How does a small protein grip a surface that is greasy in one place, charged in the next, and edged with backbone groups that need hydrogen bonds? This site on a bacterial BolA family transcriptional regulator poses that problem. A helix presents leucines, a tyrosine and an arginine, beside strands and loops dotted with histidines.

The target: MNPAVSSQIEQILSQSLQATLVQVEDESHRHAGHRGRQDPLSQGGHFNVQVVSPQFAAKPLLQRHRLVYTALDKLMGREIHALSIHAHTPEEWQQRSERD

The starting minibinder, 79 residues long: QPPRSRWEIYVEPEPRFVFRFELRREGRLLATLPIEAPADASEAEQERVYSTIVEGRLTAEELAAFARARGFRARLRPQ

Folding the sequences together gives this model.
């Protein structure tokens, strides 16, 4: 039984990045590229990912995103057509919550 | 309300800086911007170009010119 792609992304990021929080939203239905109209052979989806991990500490944006892309390598270009990534350290995440 | 456009990141698996960014407005694809770093691009230049695109402060044409001025291959492809 193959779990939903969003669940696979969550599992992989939690394990590979030792993430303390992973939230995945499948946004495939919002994009004008409905599979049959723009790319009928594409089966990949669009995902918005929020990930909190200590492995992002002291890393600039591209390095953080590359950790995510590398962890998801087996899904990229197949189940995943596009990602929007929000990558935070636990410290950054906590500071966001305390300002609410 | 004015239309809102932003870059969404679309990445093919690559060992180096090769990205295909898509500009969308309310889910509709307006343009794509494939970008490739030169082989000798420093990590700092890669970070600067990537973050500038993701921040979404420049127009698509400005982003393409910005990347090319730094030696990246970038060709804006409108929809």
């Amino acid at each position: 039984m193959n779990p939903a792609v969003s669940s696979q992304i969550e599992q992989i990021l939690s394990q590979s990045l030792q993430a303390t929080l992973v939230q995945v939203e499948d946004e495939s239905h919002r994009h004008a590229g409905h599979r049959g109209r723009q790319d009928p052979l594409s089966q990949g989806g669009h995902f918005n990912v929020q990930v909190v991990s200590p492995q992002f500490a002291a890393k600039p944006l591209l390095q953080r995103h590359r950790l995510v892309y590398t962890a998801l390598d087996k899904l990229m270009g197949r189940e995943i057509h596009a990602l929007s990534i929000h990558a935070h350290t636990p410290e950054e995440w906590q500071q966001r919550s305390e300002r609410d | 309300q004015p239309p809102r456009s932003r870059w969404e990141i679309y990445v093919e698996p690559e060992p180096r800086f090769v990205f295909r960014f898509e500009l969308r407005r309310e889910g509709r694809l307006l343009a794509t911007l494939p970008i490739e770093a030169p082989a000798d691009a420093s990590e700092a230049e890669q970070e600067r170009v990537y973050s500038t695109i993701v921040e979404g402060r420049l127009t698509a044409e400005e982003l393409a010119a910005f990347a090319r001025a730094r030696g990246f291959r970038a060709r804006l492809r409108p929809q």

The binder's first strand lies against target L83, with binder Y10 resting on target H46 and A82. Binder V11 and F19 meet target Y69, while the binder's first helix covers target L61 and L62.

All structures and binding effects here are computed rather than measured, so they may be mistaken. Each candidate is made from the incumbent, the best design so far, and its edits carry forward only if it ranks higher.

## Candidate 1: The first strand

What follows from Y10L/V11E, which removes a ring from the first strand and adds an acid?

Result: Predicted affinity falls. L10 gives up tyrosine's place on target H46 and A82, E11 loses valine's contact with target Y69, and the binder shifts. Either loss of packing could be responsible.

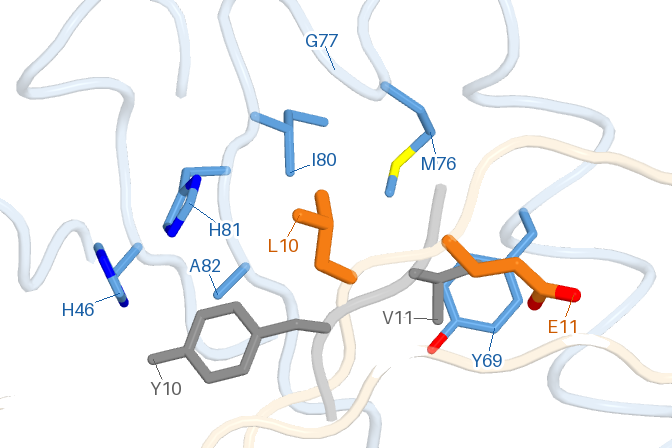
Y10L/V11E near target H46, Y69 and A82, with old side chains gray, new ones orange and target residues blue. Dashes in these pictures mark polar contacts in a single prediction; the text follows the consensus of the predictions, so the two can differ.

## Candidate 2: Moving a charge

Suppose the strand's acid moves back one place, through V11E/E12H?

Result: Predicted affinity falls here too. In a shifted pose, E11 hydrogen-bonds to target H65, Y69 and the L83 backbone, and H12 lies against target H81 and A82, though binder F17 leaves target L62. The new bonds may not repay the cost of stripping water from a carboxylate.

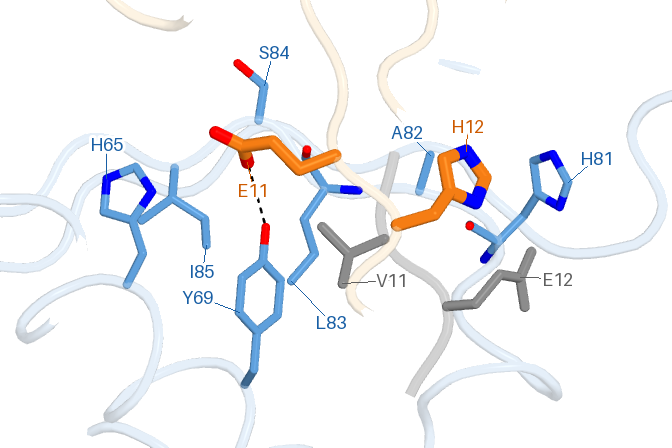
V11E/E12H with target H65, Y69, H81, A82 and L83.

## Candidate 3: Strand and helix

How does E22H/E47D fare, with histidine on the second strand and a shorter acid on the helix?

Result: Predicted affinity rises, and both edits are kept. D47 holds the backbone of target L61 and L62, where the start of a helix suits an acid, but drops glutamate's bond to target Q63. H22 only grazes the target. The binder shifts, bringing its I9 and Y10 onto target S84, so a better-seated strand may explain the gain.

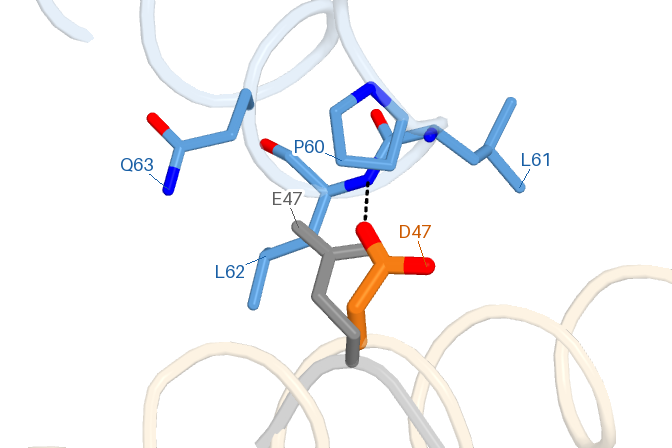
E47D beside target P60, L61, L62 and Q63.

## Candidate 4: A hydroxyl and a charge

What does Y10F/E12R do by removing a hydroxyl and reversing a charge on the first strand?

Result: It raises predicted affinity and becomes the incumbent. F10 trades a hydrogen bond to target E27 for packing, leaves target H31 and reaches target F47. R12 bonds to target H81, as glutamate did. Binder H22 also settles on target H81 and A82, and binder E43 pairs with target R66. Neither edit can take sole credit.

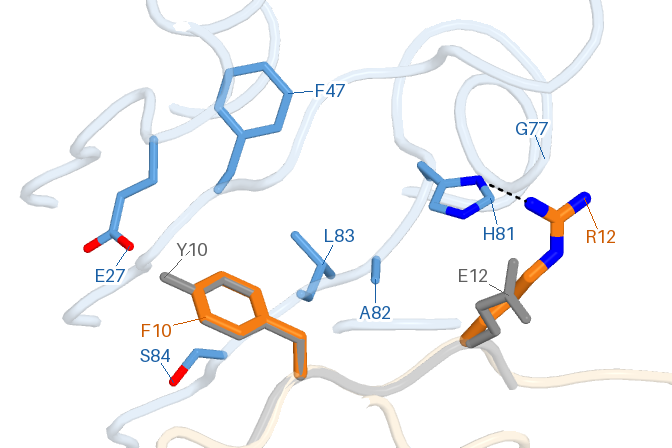
Y10F/E12R among target E27, F47, H81, A82 and S84.

## Candidate 5: Redistributing bulk

What if V11L/F19V enlarges a side chain on the first strand and shrinks one on the second?

Result: Predicted affinity falls sharply. The binder adopts a different pose, with V19 off target L62 and Y69 and L11 touching both. Position 11 loses its backbone bond to target L83, suggesting that the new packing comes at the expense of strand pairing.

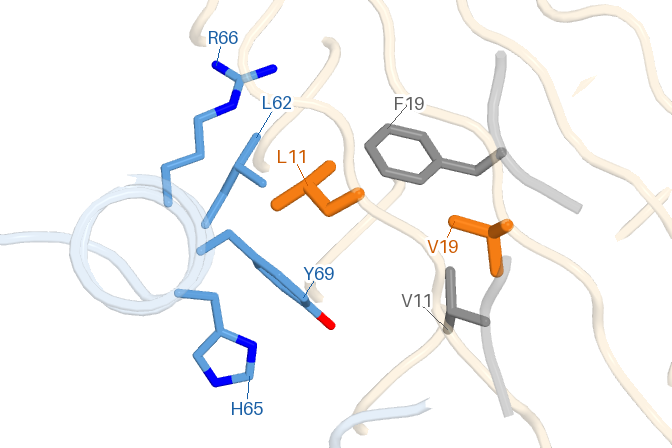
V11L/F19V near target L62, R66 and Y69, with the old binder laid onto the new pose.

## Candidate 6: Close relatives

How much does E8Q/I9L, a pair of conservative first-strand edits, matter?

Result: The fall in predicted affinity is large. Q8 gains a hydrogen bond to target E27 and L9 keeps the backbone bond to target S84, so the contacts do not explain it. Possibly isoleucine, branched next to the backbone, supports a strand better than leucine.

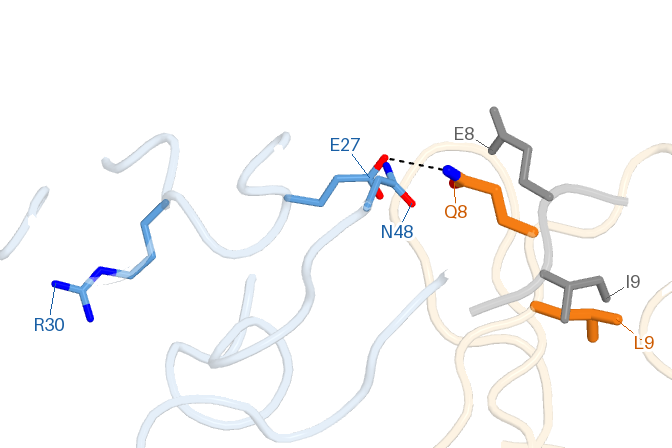
E8Q/I9L with target E27, R30 and N48.

## Candidate 7: Relocating a base

What happens when I9K/R24Q moves a positive charge from the second strand to the first?

Result: Predicted affinity falls steeply. K9 loses the bond to target S84, and Q24 only brushes target H46, where arginine rested. As the pose shifts, binder F10 loses some packing and binder V11 unpairs from target L83, so the disturbance seems to spread along the strand.

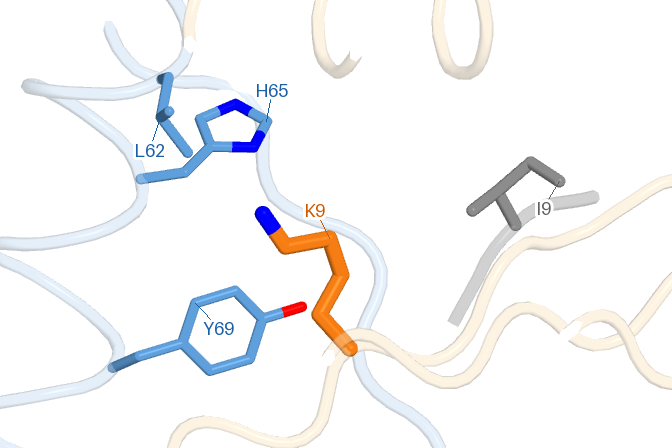
I9K with target L62, H65 and Y69, the old binder superimposed on the new pose.

## Candidate 8: Around a loop

And R24E/E26Q, which reverses a second-strand charge and neutralizes one in the following loop?

Result: Predicted affinity falls a long way. E24 retains little of arginine's contact with target H46, and position 26 stays peripheral. The shifted binder gains contacts through its E8 and I9, but its F10 leaves target H46, F47 and A82, probably the greater loss.

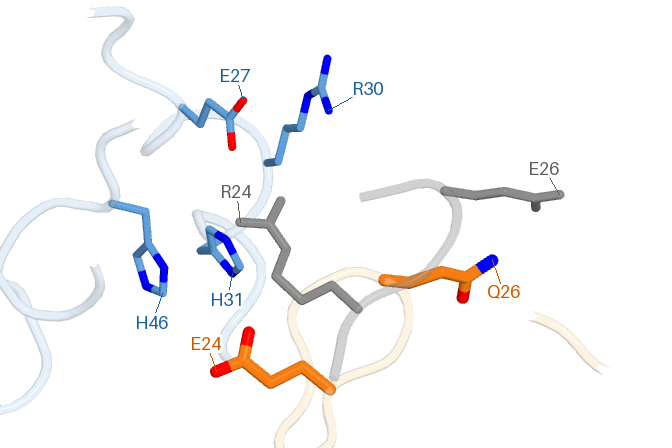
R24E/E26Q near target E27, R30, H31 and H46.

## Candidate 9: Smaller side chains

What comes of I9V/F17N, which trims a strand residue and makes a loop residue polar?

Result: Predicted affinity rises, giving a new incumbent. F17 had no lasting contact, whereas N17 hydrogen-bonds to target R66. V9 preserves both isoleucine's branching and its backbone bond to target S84. The added bond is a plausible cause, though the edits are not tested separately.

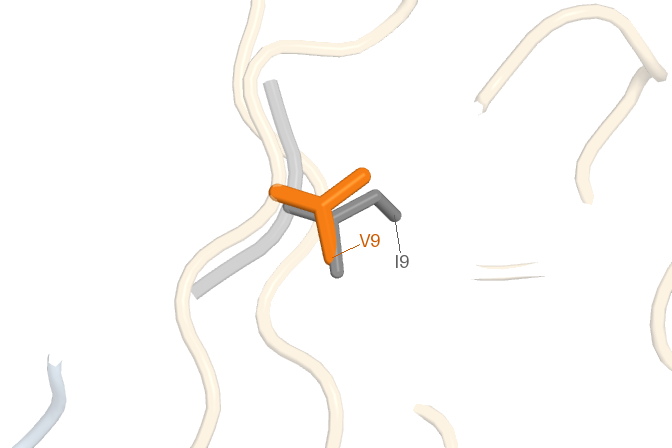
I9V, with no target residue near enough to draw.

## Candidate 10: One carbon more

How does the helix respond to D47E/V54I, which adds a carbon at each position?

Result: Predicted affinity holds about level, and the incumbent stays. E47 regains the backbone of target Q63, and I54 leans on target L61 where valine only skimmed target H65. Extra contacts here apparently add little.

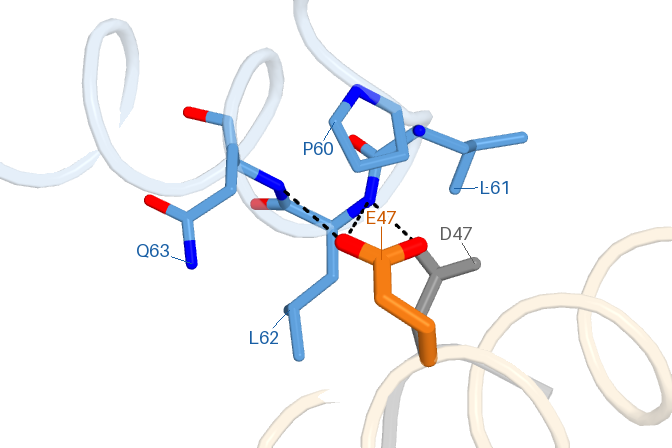
D47E alongside target P60, L61, L62 and Q63.

## Candidate 11: Two amides

What if V9N/H22Q puts an amide on each of the first two strands?

Result: There is a steep fall in predicted affinity. N9 loses the bond to target S84, and Q22 abandons histidine's contacts with target H46, H81 and A82. The pose shifts and binder F10 sheds much of its packing, suggesting that one or both positions help seat the ring.

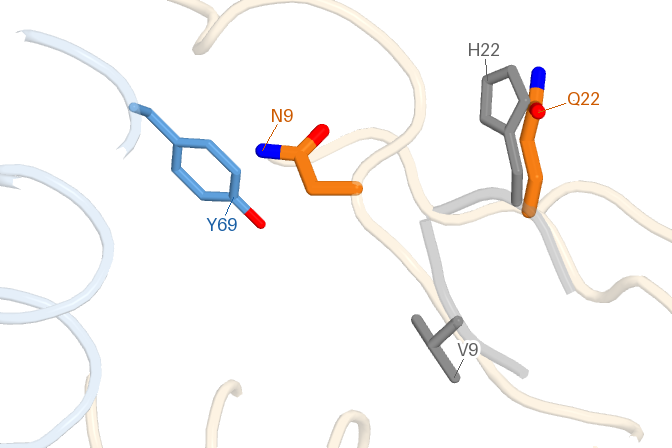
V9N/H22Q and target Y69, with the old binder overlaid on the new pose.

## Candidate 12: A more negative binder

Where does R24L/Q46E lead, taking a base from the second strand and adding an acid to the helix?

Result: Predicted affinity hardly moves. Binder E46 turns a hydrogen bond with target R66 into a salt bridge. L24 loses arginine's bond to the target E27 backbone, and binder R28 nears the like charge of target R35. These effects may cancel.

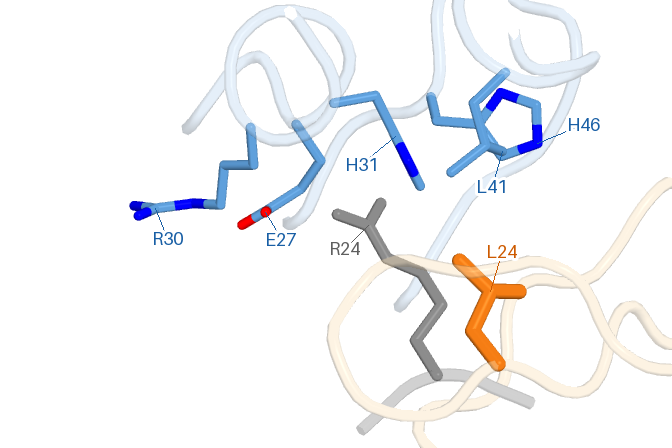
R24L near target E27, R30, H31 and H46.

## Candidate 13: Removing two charges

What is the effect of R12Y/E43L, which replaces a strand base and a helix acid?

Result: Predicted affinity is about the same. Y12 exchanges hydrogen bonds to target H81 for wider packing across target M76, G77 and H81. L43 forfeits the salt bridge to target R66, which is either dispensable or compensated.

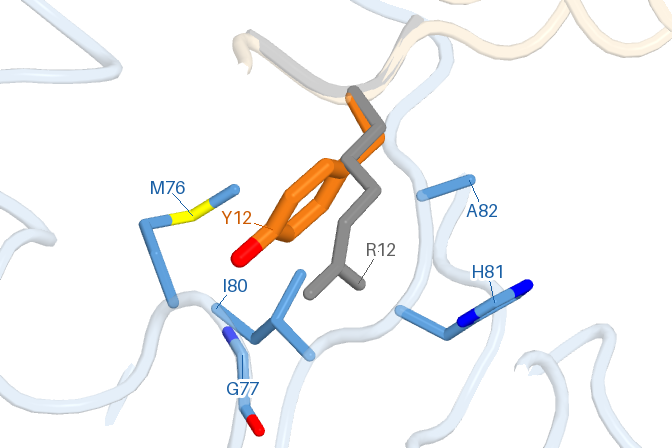
R12Y with target M76, G77 and H81.

## Candidate 14: Polar adjustments

Suppose F19Y/D47N adds a hydroxyl on the second strand and neutralizes a helix acid?

Result: Predicted affinity stays essentially level. Y19 still covers target L62 and Y69 and adds a bond to target R66. N47 keeps aspartate's bonds to the target L61 and L62 backbone, so accepting hydrogen bonds may matter more here than charge.

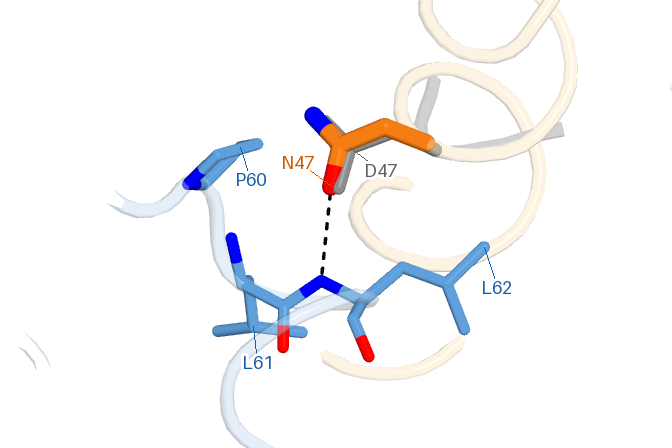
D47N against target P60, L61 and L62.

## Candidate 15: Leucine and arginine

What about F19L/Q46R, which removes that strand's ring and puts a base on the helix?

Result: Little changes in predicted affinity. L19 leaves target L62 and Y69, while target R66 loses its bonds to binder positions 17 and 46 and now faces a like charge. A new salt bridge from binder E8 to target R30 may compensate, but the contacts explain this tolerance poorly.

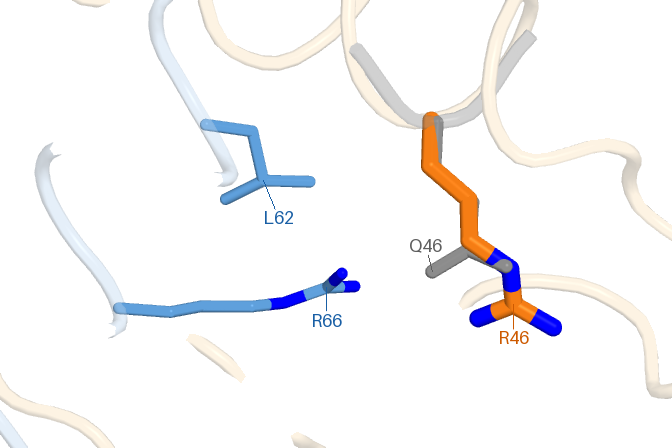
Q46R beside target L62 and R66.

## Candidate 16: Two tryptophans

What does N17W/D47W do with large rings in the loop and helix?

Result: Predicted affinity falls heavily. No reliable pose emerges, so the new contacts are unknown. Tryptophan cannot accept hydrogen bonds as the old residues did from target R66 and the target L61 and L62 backbone, and its bulk may obstruct docking.

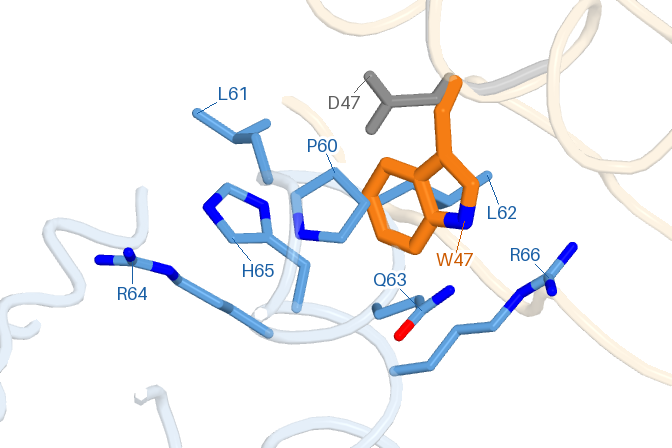
D47W laid onto the earlier design's pose, with target P60 through R66.

## Candidate 17: Neighboring strands

How does V9L/R24H fare, with leucine on the first strand and histidine on the second?

Result: Predicted affinity falls. L9 still bonds to target S84, but H24 loses arginine's bond to the target E27 backbone. Binder F10 leaves target F47, and binder H22 loses its bond to target H46. Leucine at 9 again accompanies a loss, consistent with a preference for branching near the backbone.

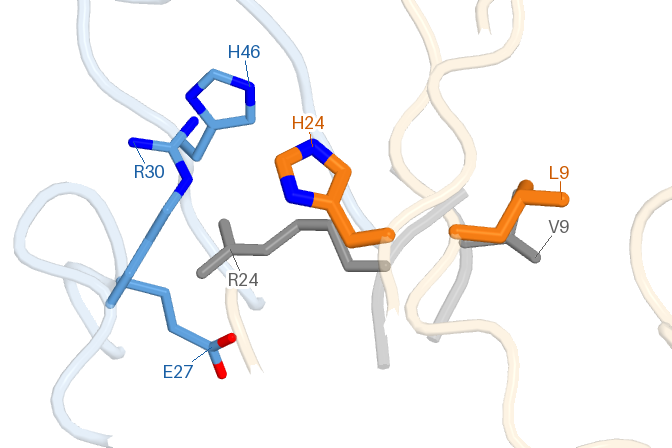
V9L/R24H near target E27, R30 and H46.

## Candidate 18: Two hydroxyls

What if E8S/R12Y replaces two first-strand charges with hydroxyl-bearing residues?

Result: Predicted affinity is roughly unchanged. Position 8 has no stable contact either way. Y12 spreads over target M76, G77 and H81 and bonds to the G77 backbone, apparently a fair exchange for arginine's bonds to H81.

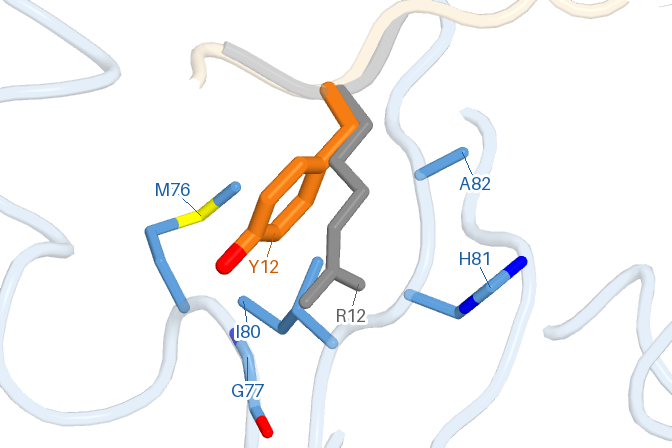
R12Y among target M76, G77, I80 and H81.

## Candidate 19: Proline and glycine

What follows when P13F/E43G takes proline from the first strand and puts glycine in the helix?

Result: Predicted affinity falls. F13 keeps target Y69 but trades target M76 for L62 and R66, while binder V11 and F19 lose their packing on that tyrosine. G43 loses the salt bridge to target R66, a loss tolerated with E43L, so crowding by the ring or a looser helix seems a likelier cause.

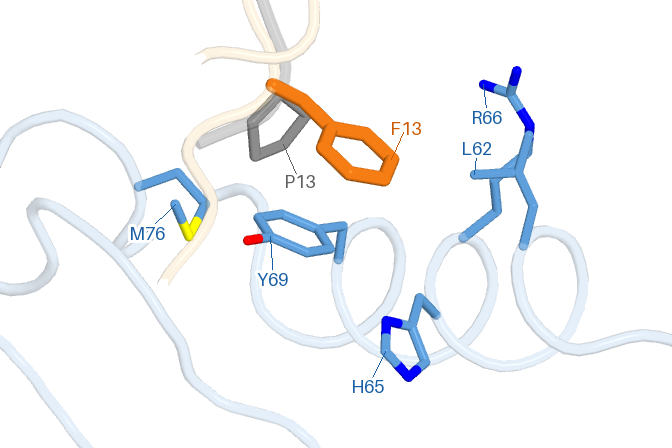
P13F with target L62, R66, Y69 and M76.

## What the predictions favor

The best design is candidate 9, carrying I9V/Y10F/E12R/F17N/E22H/E47D. Its predicted affinity is far above that of the start, and its interface is modelled with confidence.

Its sequence: QPPRSRWEVFVRPEPRNVFRFHLRREGRLLATLPIEAPADASEAEQDRVYSTIVEGRLTAEELAAFARARGFRARLRPQ

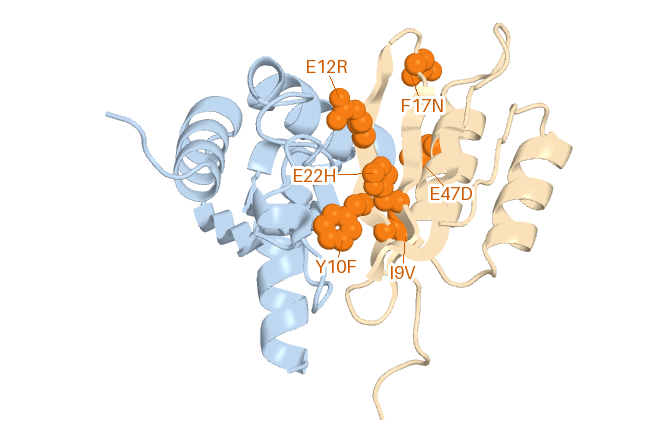
The final complex, with the target pale blue, the binder pale orange and side chains that differ from the start as orange spheres.

Because edits come in pairs, preferences at single positions are inferences. The predictions chiefly favor a binder strand hydrogen-bonded to target L83 and S84. It carries valine or isoleucine at 9, valine at 11 against target Y69, and an aromatic ring at 10 reaching target H46, F47 and A82. Histidine at binder 22 adjoins that patch, arginine or tyrosine at 12 meets target H81, and proline at 13 fits target Y69 and M76.

Along the target helix, they favor a modest hydrogen-bond acceptor at binder 47 for the backbone of target L61 and L62, with binder Y50, never varied, packed alongside. Polar or acidic residues at binder 17, 43 and 46 suit target R66, though individual bonds there appear replaceable, as does the ring at binder 19.

They disfavor designs with leucine or polar residues at 9, an acid or leucine at 11, a bulky ring at 13 with glycine at 43, or tryptophans at 17 and 47. Above all, they favor keeping the strand paired and F10 seated over collecting extra contacts.